Mutating a minibinder against Schizosaccharomyces pombe Sin1

A loop phenylalanine, lying beside a run of acidic residues, marks this site on stress-activated MAP kinase-interacting protein 1 (Sin1) from Schizosaccharomyces pombe. The binder is a helical protein of 69 residues. All structures and binding effects here come from computation rather than measurement.

Target sequence: GPGHMGSVSNAKAPTSALRALLEHKENSSQNGPLAENFACFCGHAESNALCLNIYFPSSECPSKPLFVELRCNVLVSEAIGYILLQYVNQQCVPPIEDEAQNPNYWNLRIVEDDGELDEDFPALDRVGPLCKFGFDAFALVKACPAQIKENQACYPFKSK

Starting binder: SEAERARIERRIDRLVNVIARTPSPDFARRAAAIMREFEESGDYSLEALQQLLRRLKQLYLEKMESDDQ

Predicted starting complex, target first:
């Protein structure tokens, strides 16, 4: 740009600026496709936010939930993406492979009060508003391969 | 066991509270009918509590499906 020359000619002065850009890129989970598509559903500072505990049975700590705040009218599909973004941003273990940083690879499920999956309830319908279910806790679980294929056909998402 | 009974009772209470937060008189009326049948049965065994929980879950599922229409 005119005030900032091309990357290399920013180049003579820009070692610290370039380093800052690289460090920002290194934190790219906040700038990737998940953030671009789902950060907008954050409910922080909203008085009517959905305040949820989300369990991750595939994580290193399946009994320890993440607390998330979502906008009150989010669809289940939108919530899945936001929750996945929070898992990635908080660097939860194990890290999720790039291919699976895609909401279509996951479902939300109702959990009991201790975070155990409730086998009597199916995965939530992705097109419904999350608030209708009335629970304050859920689990993010891997979808089976057939479900992933169906989700990707119905709900396109561009992962990296 | 007493621990198992307490766990199931907490789960029933939790689900009843979820149902009560739903602004649907029909949902509340149907849940109340299920609770009344349980109380009138006089059977407070662990199996009866498990059955009560299953019935309330079934009602919840029916309601969630109907609200999608």

Residues numbered 110 and above belong to the target, and those up to 69 to the binder. The phenylalanine is Phe121, which forms a hydrophobic patch with Ile110, Phe133 and Phe135. The acids are Glu112, Asp113, Asp114, Glu116, Asp118 and Asp120. The binder meets them with helices 1 and 3. Each mutant is compared with the parent sequence, meaning the best design so far.

What R7K with R11N produces, where the target is concerned, is tighter predicted binding. In helix 1, Arg7 has no lasting contact, whereas Lys7 lies against Glu112 and forms salt bridges with Glu112 and Asp114. Asn11 gives up the salt bridges of Arg11 but hydrogen bonds to the side chain and backbone of Asp113. The pair may divide the work well, with lysine pairing the charges and a short amide gripping the loop. This mutant becomes the parent sequence.

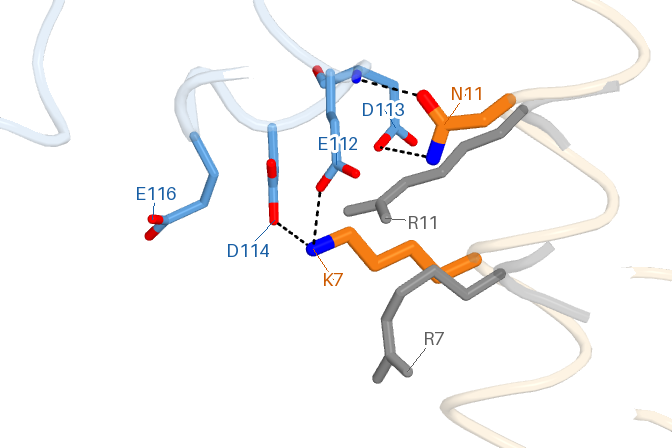
R11N and R7K near Glu112, Asp113, Asp114 and Glu116, with old side chains gray, new ones orange and target residues blue. The close-ups each come from a single predicted structure, whose polar contacts are dashed; the discussion ignores those that don't recur across predictions.

D13N with P25T vs. the parent sequence: predicted to be about equivalent. Neither position 13 in helix 1 nor position 25 in helix 2 engages the target, before or after. Contacts shift elsewhere, with Ile110 touching Met64 instead of Tyr60, to no clear effect. The parent stays.

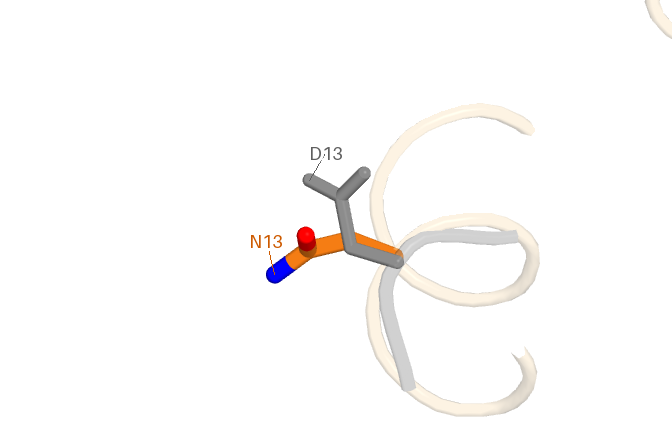
D13N, with no target residue close enough to draw.

The predicted change in binding for R54M, K63L and Q69N is an increase. In helix 3, Met54 rests against Asp120, where Arg54 has no steady contact. Positions 63 and 69 stay off the target, and Arg21 loses its hydrogen bond to the Gly134 backbone. The added contact from methionine may help, but its share cannot be separated from the others. All three mutations are carried forward.

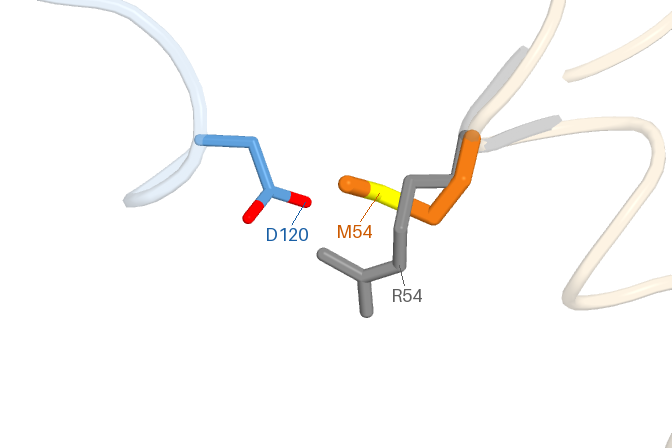
R54M beside target Asp120.

What P25T with Q50E yields is essentially unaltered predicted binding. Both positions are clear of the target in either form, which probably explains why an extra negative charge in helix 3 is tolerated despite the acidic site. Neither is kept.

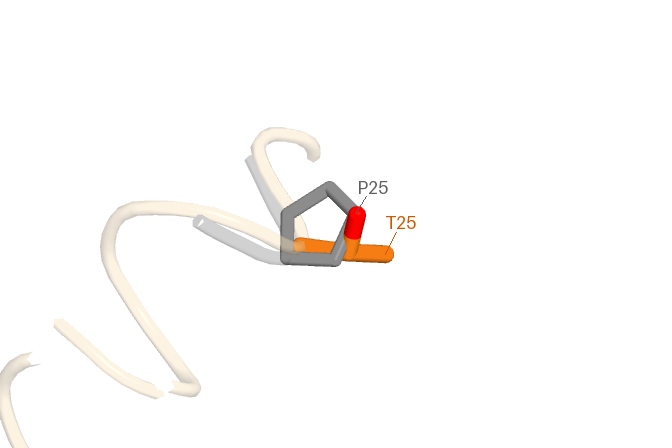
P25T, with no target residue within drawing range.

P23K, M64I and E65A vs. the parent sequence: about equal in predicted binding. Ile64, late in helix 3, leans on Lys132 and Phe133 just as Met64 does, so a branched hydrophobic side chain seems an adequate substitute. Positions 23 and 65 make no steady contact. The parent is unchanged.

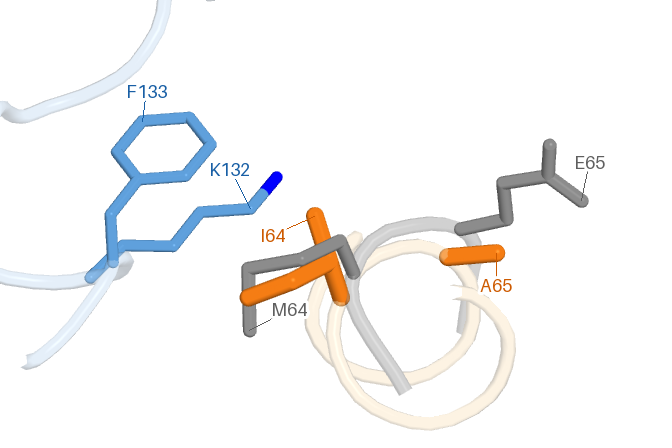
M64I and E65A, shown with target Lys132 and Phe133.

For K57Q with M64L, the computed change in binding is a large decrease. Lys57 in helix 3 forms salt bridges with Asp118 and Asp120. Neutral Gln57 still touches Asp120 and Phe121 but offers only a hydrogen bond to Asp120 in their place. Leu64 keeps the contacts of methionine, while Asn11 loses its hold on Asp113. The missing charge is a plausible cause, though it is not tested alone. The mutant is dropped.

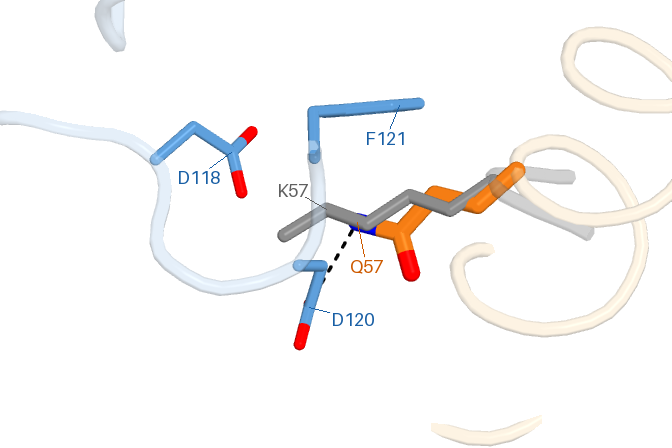
K57Q among target Asp118, Asp120 and Phe121.

What I8V, R14M and M64I produce is weaker predicted binding. Arg14 in helix 1 hydrogen bonds to the Val111 backbone and touches Asp113 and Phe135. Met14 lies along Glu112 and Asp113 but cannot donate that bond, and it leaves Phe135. Ile64 now touches only Phe133, and position 8 stays off the target. Since M64I was tolerated earlier, R14M is the likelier cause. The parent stands.

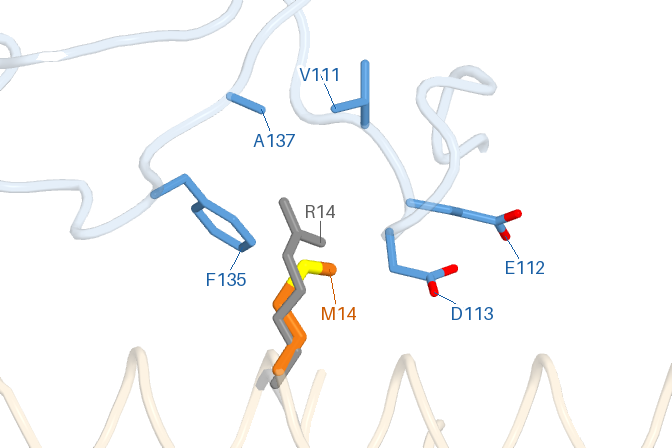
R14M with target Val111, Glu112, Asp113, Phe135 and Ala137.

N11R, M54F and K57R vs. the parent sequence: predicted to be much weaker. Arg11 exchanges the hydrogen bonds to Asp113 for salt bridges with Glu112, Asp114 and Glu116, and Lys7 loses Glu112. Arg57 pairs with Glu112 and Asp118 but leaves Asp120, which Phe54 also fails to reach. Placement of charge appears to matter more than its amount. None of these is kept.

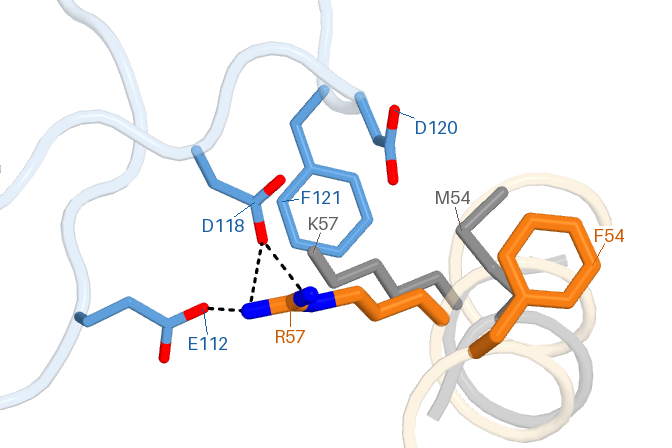
K57R and M54F, shown with target Glu112, Asp118, Asp120 and Phe121.

The predicted change in binding for N17D, T22Q and M64V is negligible. Val64 keeps Phe133 and hydrogen bonds to Lys132 through its own backbone, suggesting that a long side chain is unnecessary here. Gln22, in a loop, only grazes Lys132 and Gly134, and position 17 remains out of contact. The parent is retained.

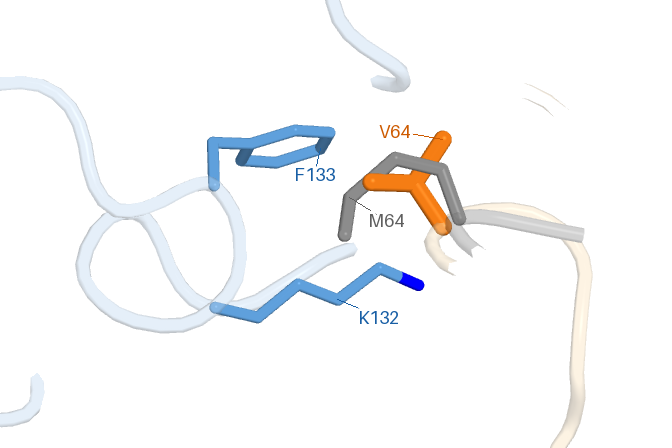
M64V next to target Lys132 and Phe133.

What K57I with Y60E produces is far weaker predicted binding. The mutant cannot be placed reliably on the target, so its contacts are unknown. In the parent, Tyr60 of helix 3 sits against Ile110, Phe121 and Phe135 and hydrogen bonds to the Phe133 backbone. Glutamate would put a charge into that hydrophobic patch, and Ile57 could not pair with the aspartates. The mutant is discarded.

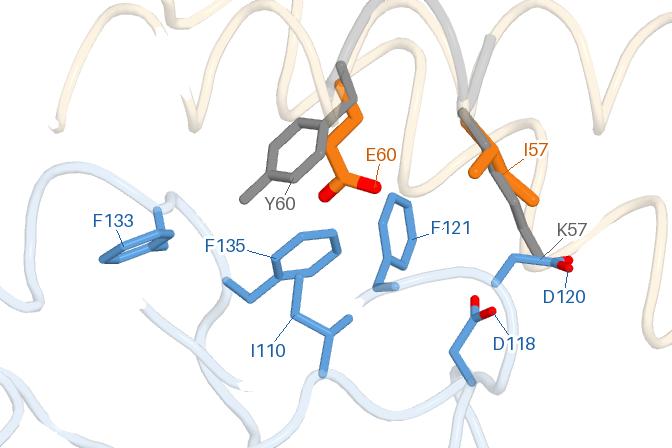
Y60E and K57I laid onto the parent's pose, with target Ile110, Asp118, Asp120, Phe121, Phe133 and Phe135.

R14F, K57I and L61F vs. the parent sequence: much weaker by prediction. Again no trustworthy binding arrangement emerges. Hydrophobic side chains replace both the backbone-binding Arg14 and the salt-bridging Lys57, while a larger ring replaces Leu61, which fits against Phe121 and Pro122. Any of these could contribute, and the parent stays.

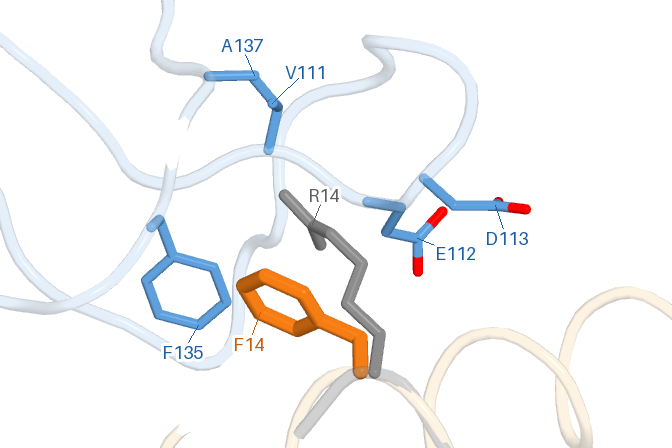
R14F laid onto the parent's pose, with target Val111, Glu112, Asp113, Phe135 and Ala137.

For L15M, K57R and L61A, predicted binding shows a large decrease. Met15 in helix 1 meets Phe135 more fully than leucine does, and Arg57 retains the salt bridges with Asp118 and Asp120. Ala61, however, reaches neither Phe121 nor Pro122, and the contacts of Lys7 and Asn11 thin out. Keeping the charge at 57 is evidently not enough, and the lost hydrophobic cover may be why. The mutant is set aside.

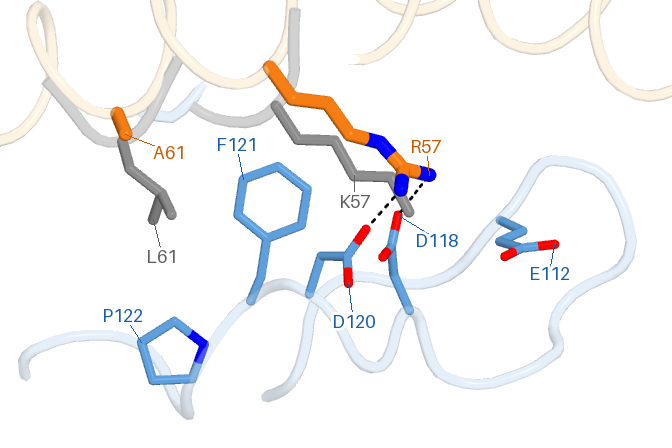
K57R and L61A with target Glu112, Asp118, Asp120, Phe121 and Pro122.

What R10M, Y60I and L61K give is much weaker modelled binding. Met10 in helix 1 still touches Asp113 but lacks the salt bridge of Arg10. Ile60 keeps Phe121 and Phe135 while losing Ile110 and the bond to Phe133. Lys61 hydrogen bonds to the Asp120 backbone and stays on Phe121 but leaves Pro122. Asn11 also loses its hydrogen bonds, so the cause may lie in either helix. The parent remains.

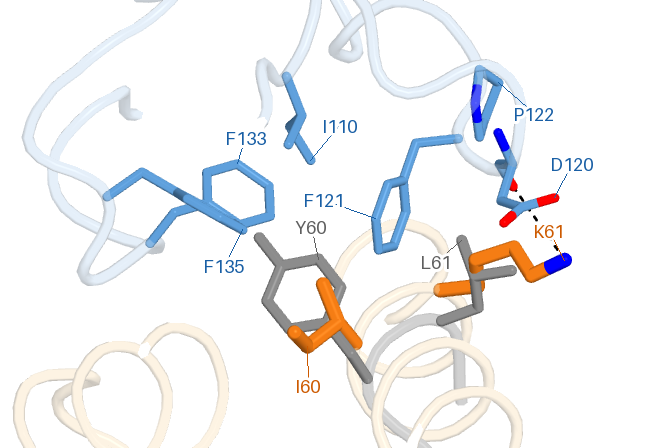
Y60I and L61K with target Ile110, Asp120, Phe121, Pro122, Phe133 and Phe135.

K7Y with N69Q vs. the parent sequence: predicted to be weaker. Tyr7 reaches the same Glu112 and Asp114 as lysine, but with hydrogen bonds replacing salt bridges. Terminal position 69 stays off the target, so the result suggests that these acids prefer a charged partner. Neither mutation is kept.

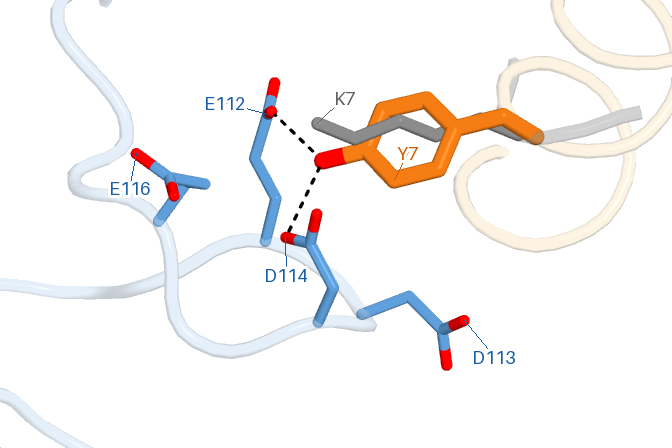
K7Y facing target Glu112, Asp113, Asp114 and Glu116.

The computed change in binding for N11Q, L15F and V18L is a decrease. Gln11, one methylene longer than asparagine, loses the hydrogen bonds to Asp113 and merely brushes Glu112. Phe15 gains contact with Phe121 and Phe135, and Leu18 touches Gly134 and Phe135 as Val18 does. Tyr60 loses Ile110. The added bulk may crowd the patch, or simply fail to repay the lost bonds. The parent holds.

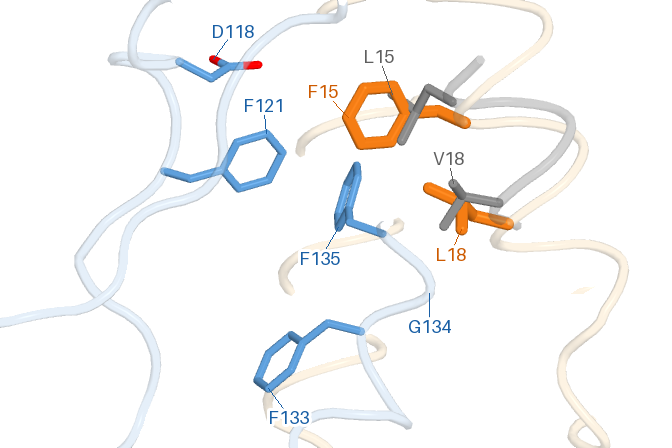
V18L and L15F with target Asp118, Phe121, Phe133, Gly134 and Phe135.

What R14K, V18H and R21N produce is far weaker predicted binding. Lys14 forms a salt bridge with Asp113 but loses the Val111 backbone and Phe135, and Asn11 lets go of Asp113. His18 keeps Gly134 but not Phe135, and Asn21 loses the faint contact of arginine with Gly134. As with R14M, the reach and hydrogen bonding of Arg14 seem hard to replace. The mutant is dropped.

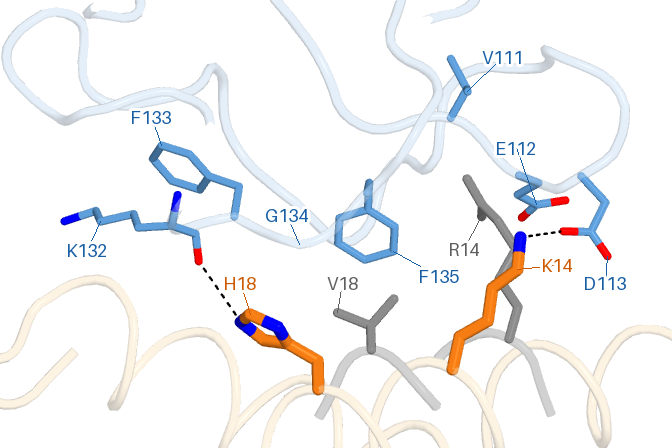
R14K and V18H with target Val111, Glu112, Asp113, Lys132, Phe133, Gly134 and Phe135.

Y60L with M64Q vs. the parent sequence: predicted to be much weaker. Leu60, like Ile60, keeps Phe121 and Phe135 but misses Ile110 and has no hydroxyl for the Phe133 backbone. Gln64 still touches Phe133, adds Leu124 and bonds to Lys132 through its backbone. Hydrophobicity alone seems insufficient at 60, although the polar residue at 64 may share the cost. Neither is carried forward.

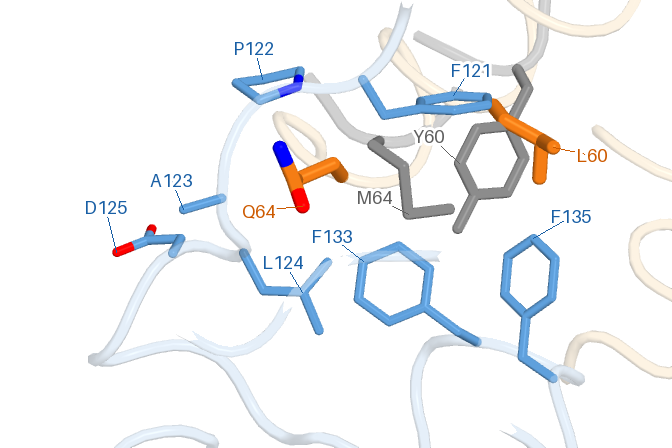
M64Q and Y60L with target Phe121, Pro122, Leu124, Phe133 and Phe135.

For L61H, M64Y and N69E, the predicted change in binding is a large decrease. His61, like Lys61, stays on Phe121 and bonds to the Asp120 backbone but leaves Pro122. Tyr64 keeps Lys132 and Phe133, and Glu69 makes no steady contact. A polar group may be a poor exchange for the fit of leucine, though the larger ring at 64 could also matter. The parent is unchanged.

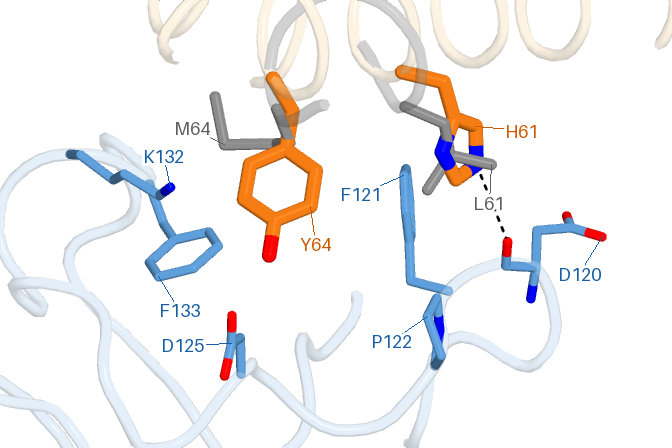
M64Y and L61H with target Asp120, Phe121, Pro122, Asp125, Lys132 and Phe133.

The best design overall carries R7K, R11N, R54M, K63L and Q69N. It is predicted to bind better than the starting binder, with a confidently modelled interface.

Final binder: SEAERAKIERNIDRLVNVIARTPSPDFARRAAAIMREFEESGDYSLEALQQLLMRLKQLYLELMESDDN

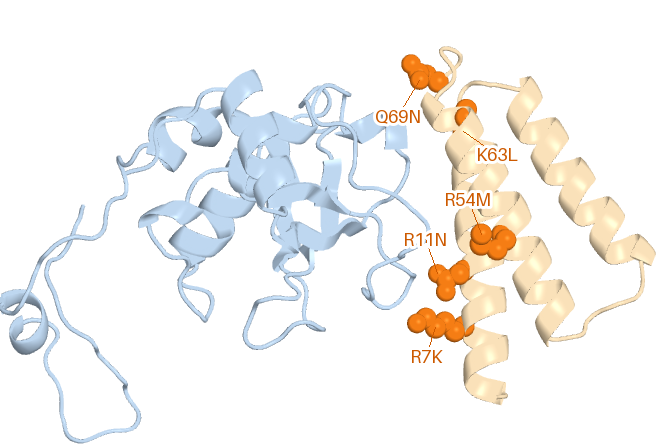
The final complex, with the target pale blue, the binder pale orange and side chains that differ from the start as orange spheres.

The predictions favor a binder that covers the hydrophobic patch and meets the acidic loop with well-placed polar groups, though every mutation was tested in company. On helix 1 they favor lysine at 7 for Glu112 and Asp114, arginine at 10 and a short asparagine at 11 for Asp113, arginine at 14 for the Val111 backbone and Phe135, and a small hydrophobic valine at 18. On helix 3 they favor lysine at 57 for Asp118 and Asp120, tyrosine at 60 for both its ring and its hydroxyl, and leucine at 61 against Phe121 and Pro122. Methionine at 54 adds contact with Asp120, and position 64 accepts methionine, isoleucine or valine beside Phe133.

The predictions disfavor removing the charge at 7 or 57, lengthening the side chain at 11, replacing Arg14 or Tyr60, and making 61 tiny or polar. They also warn against treating lysine and arginine as interchangeable: this target appears to want the right reach as well as the right charge.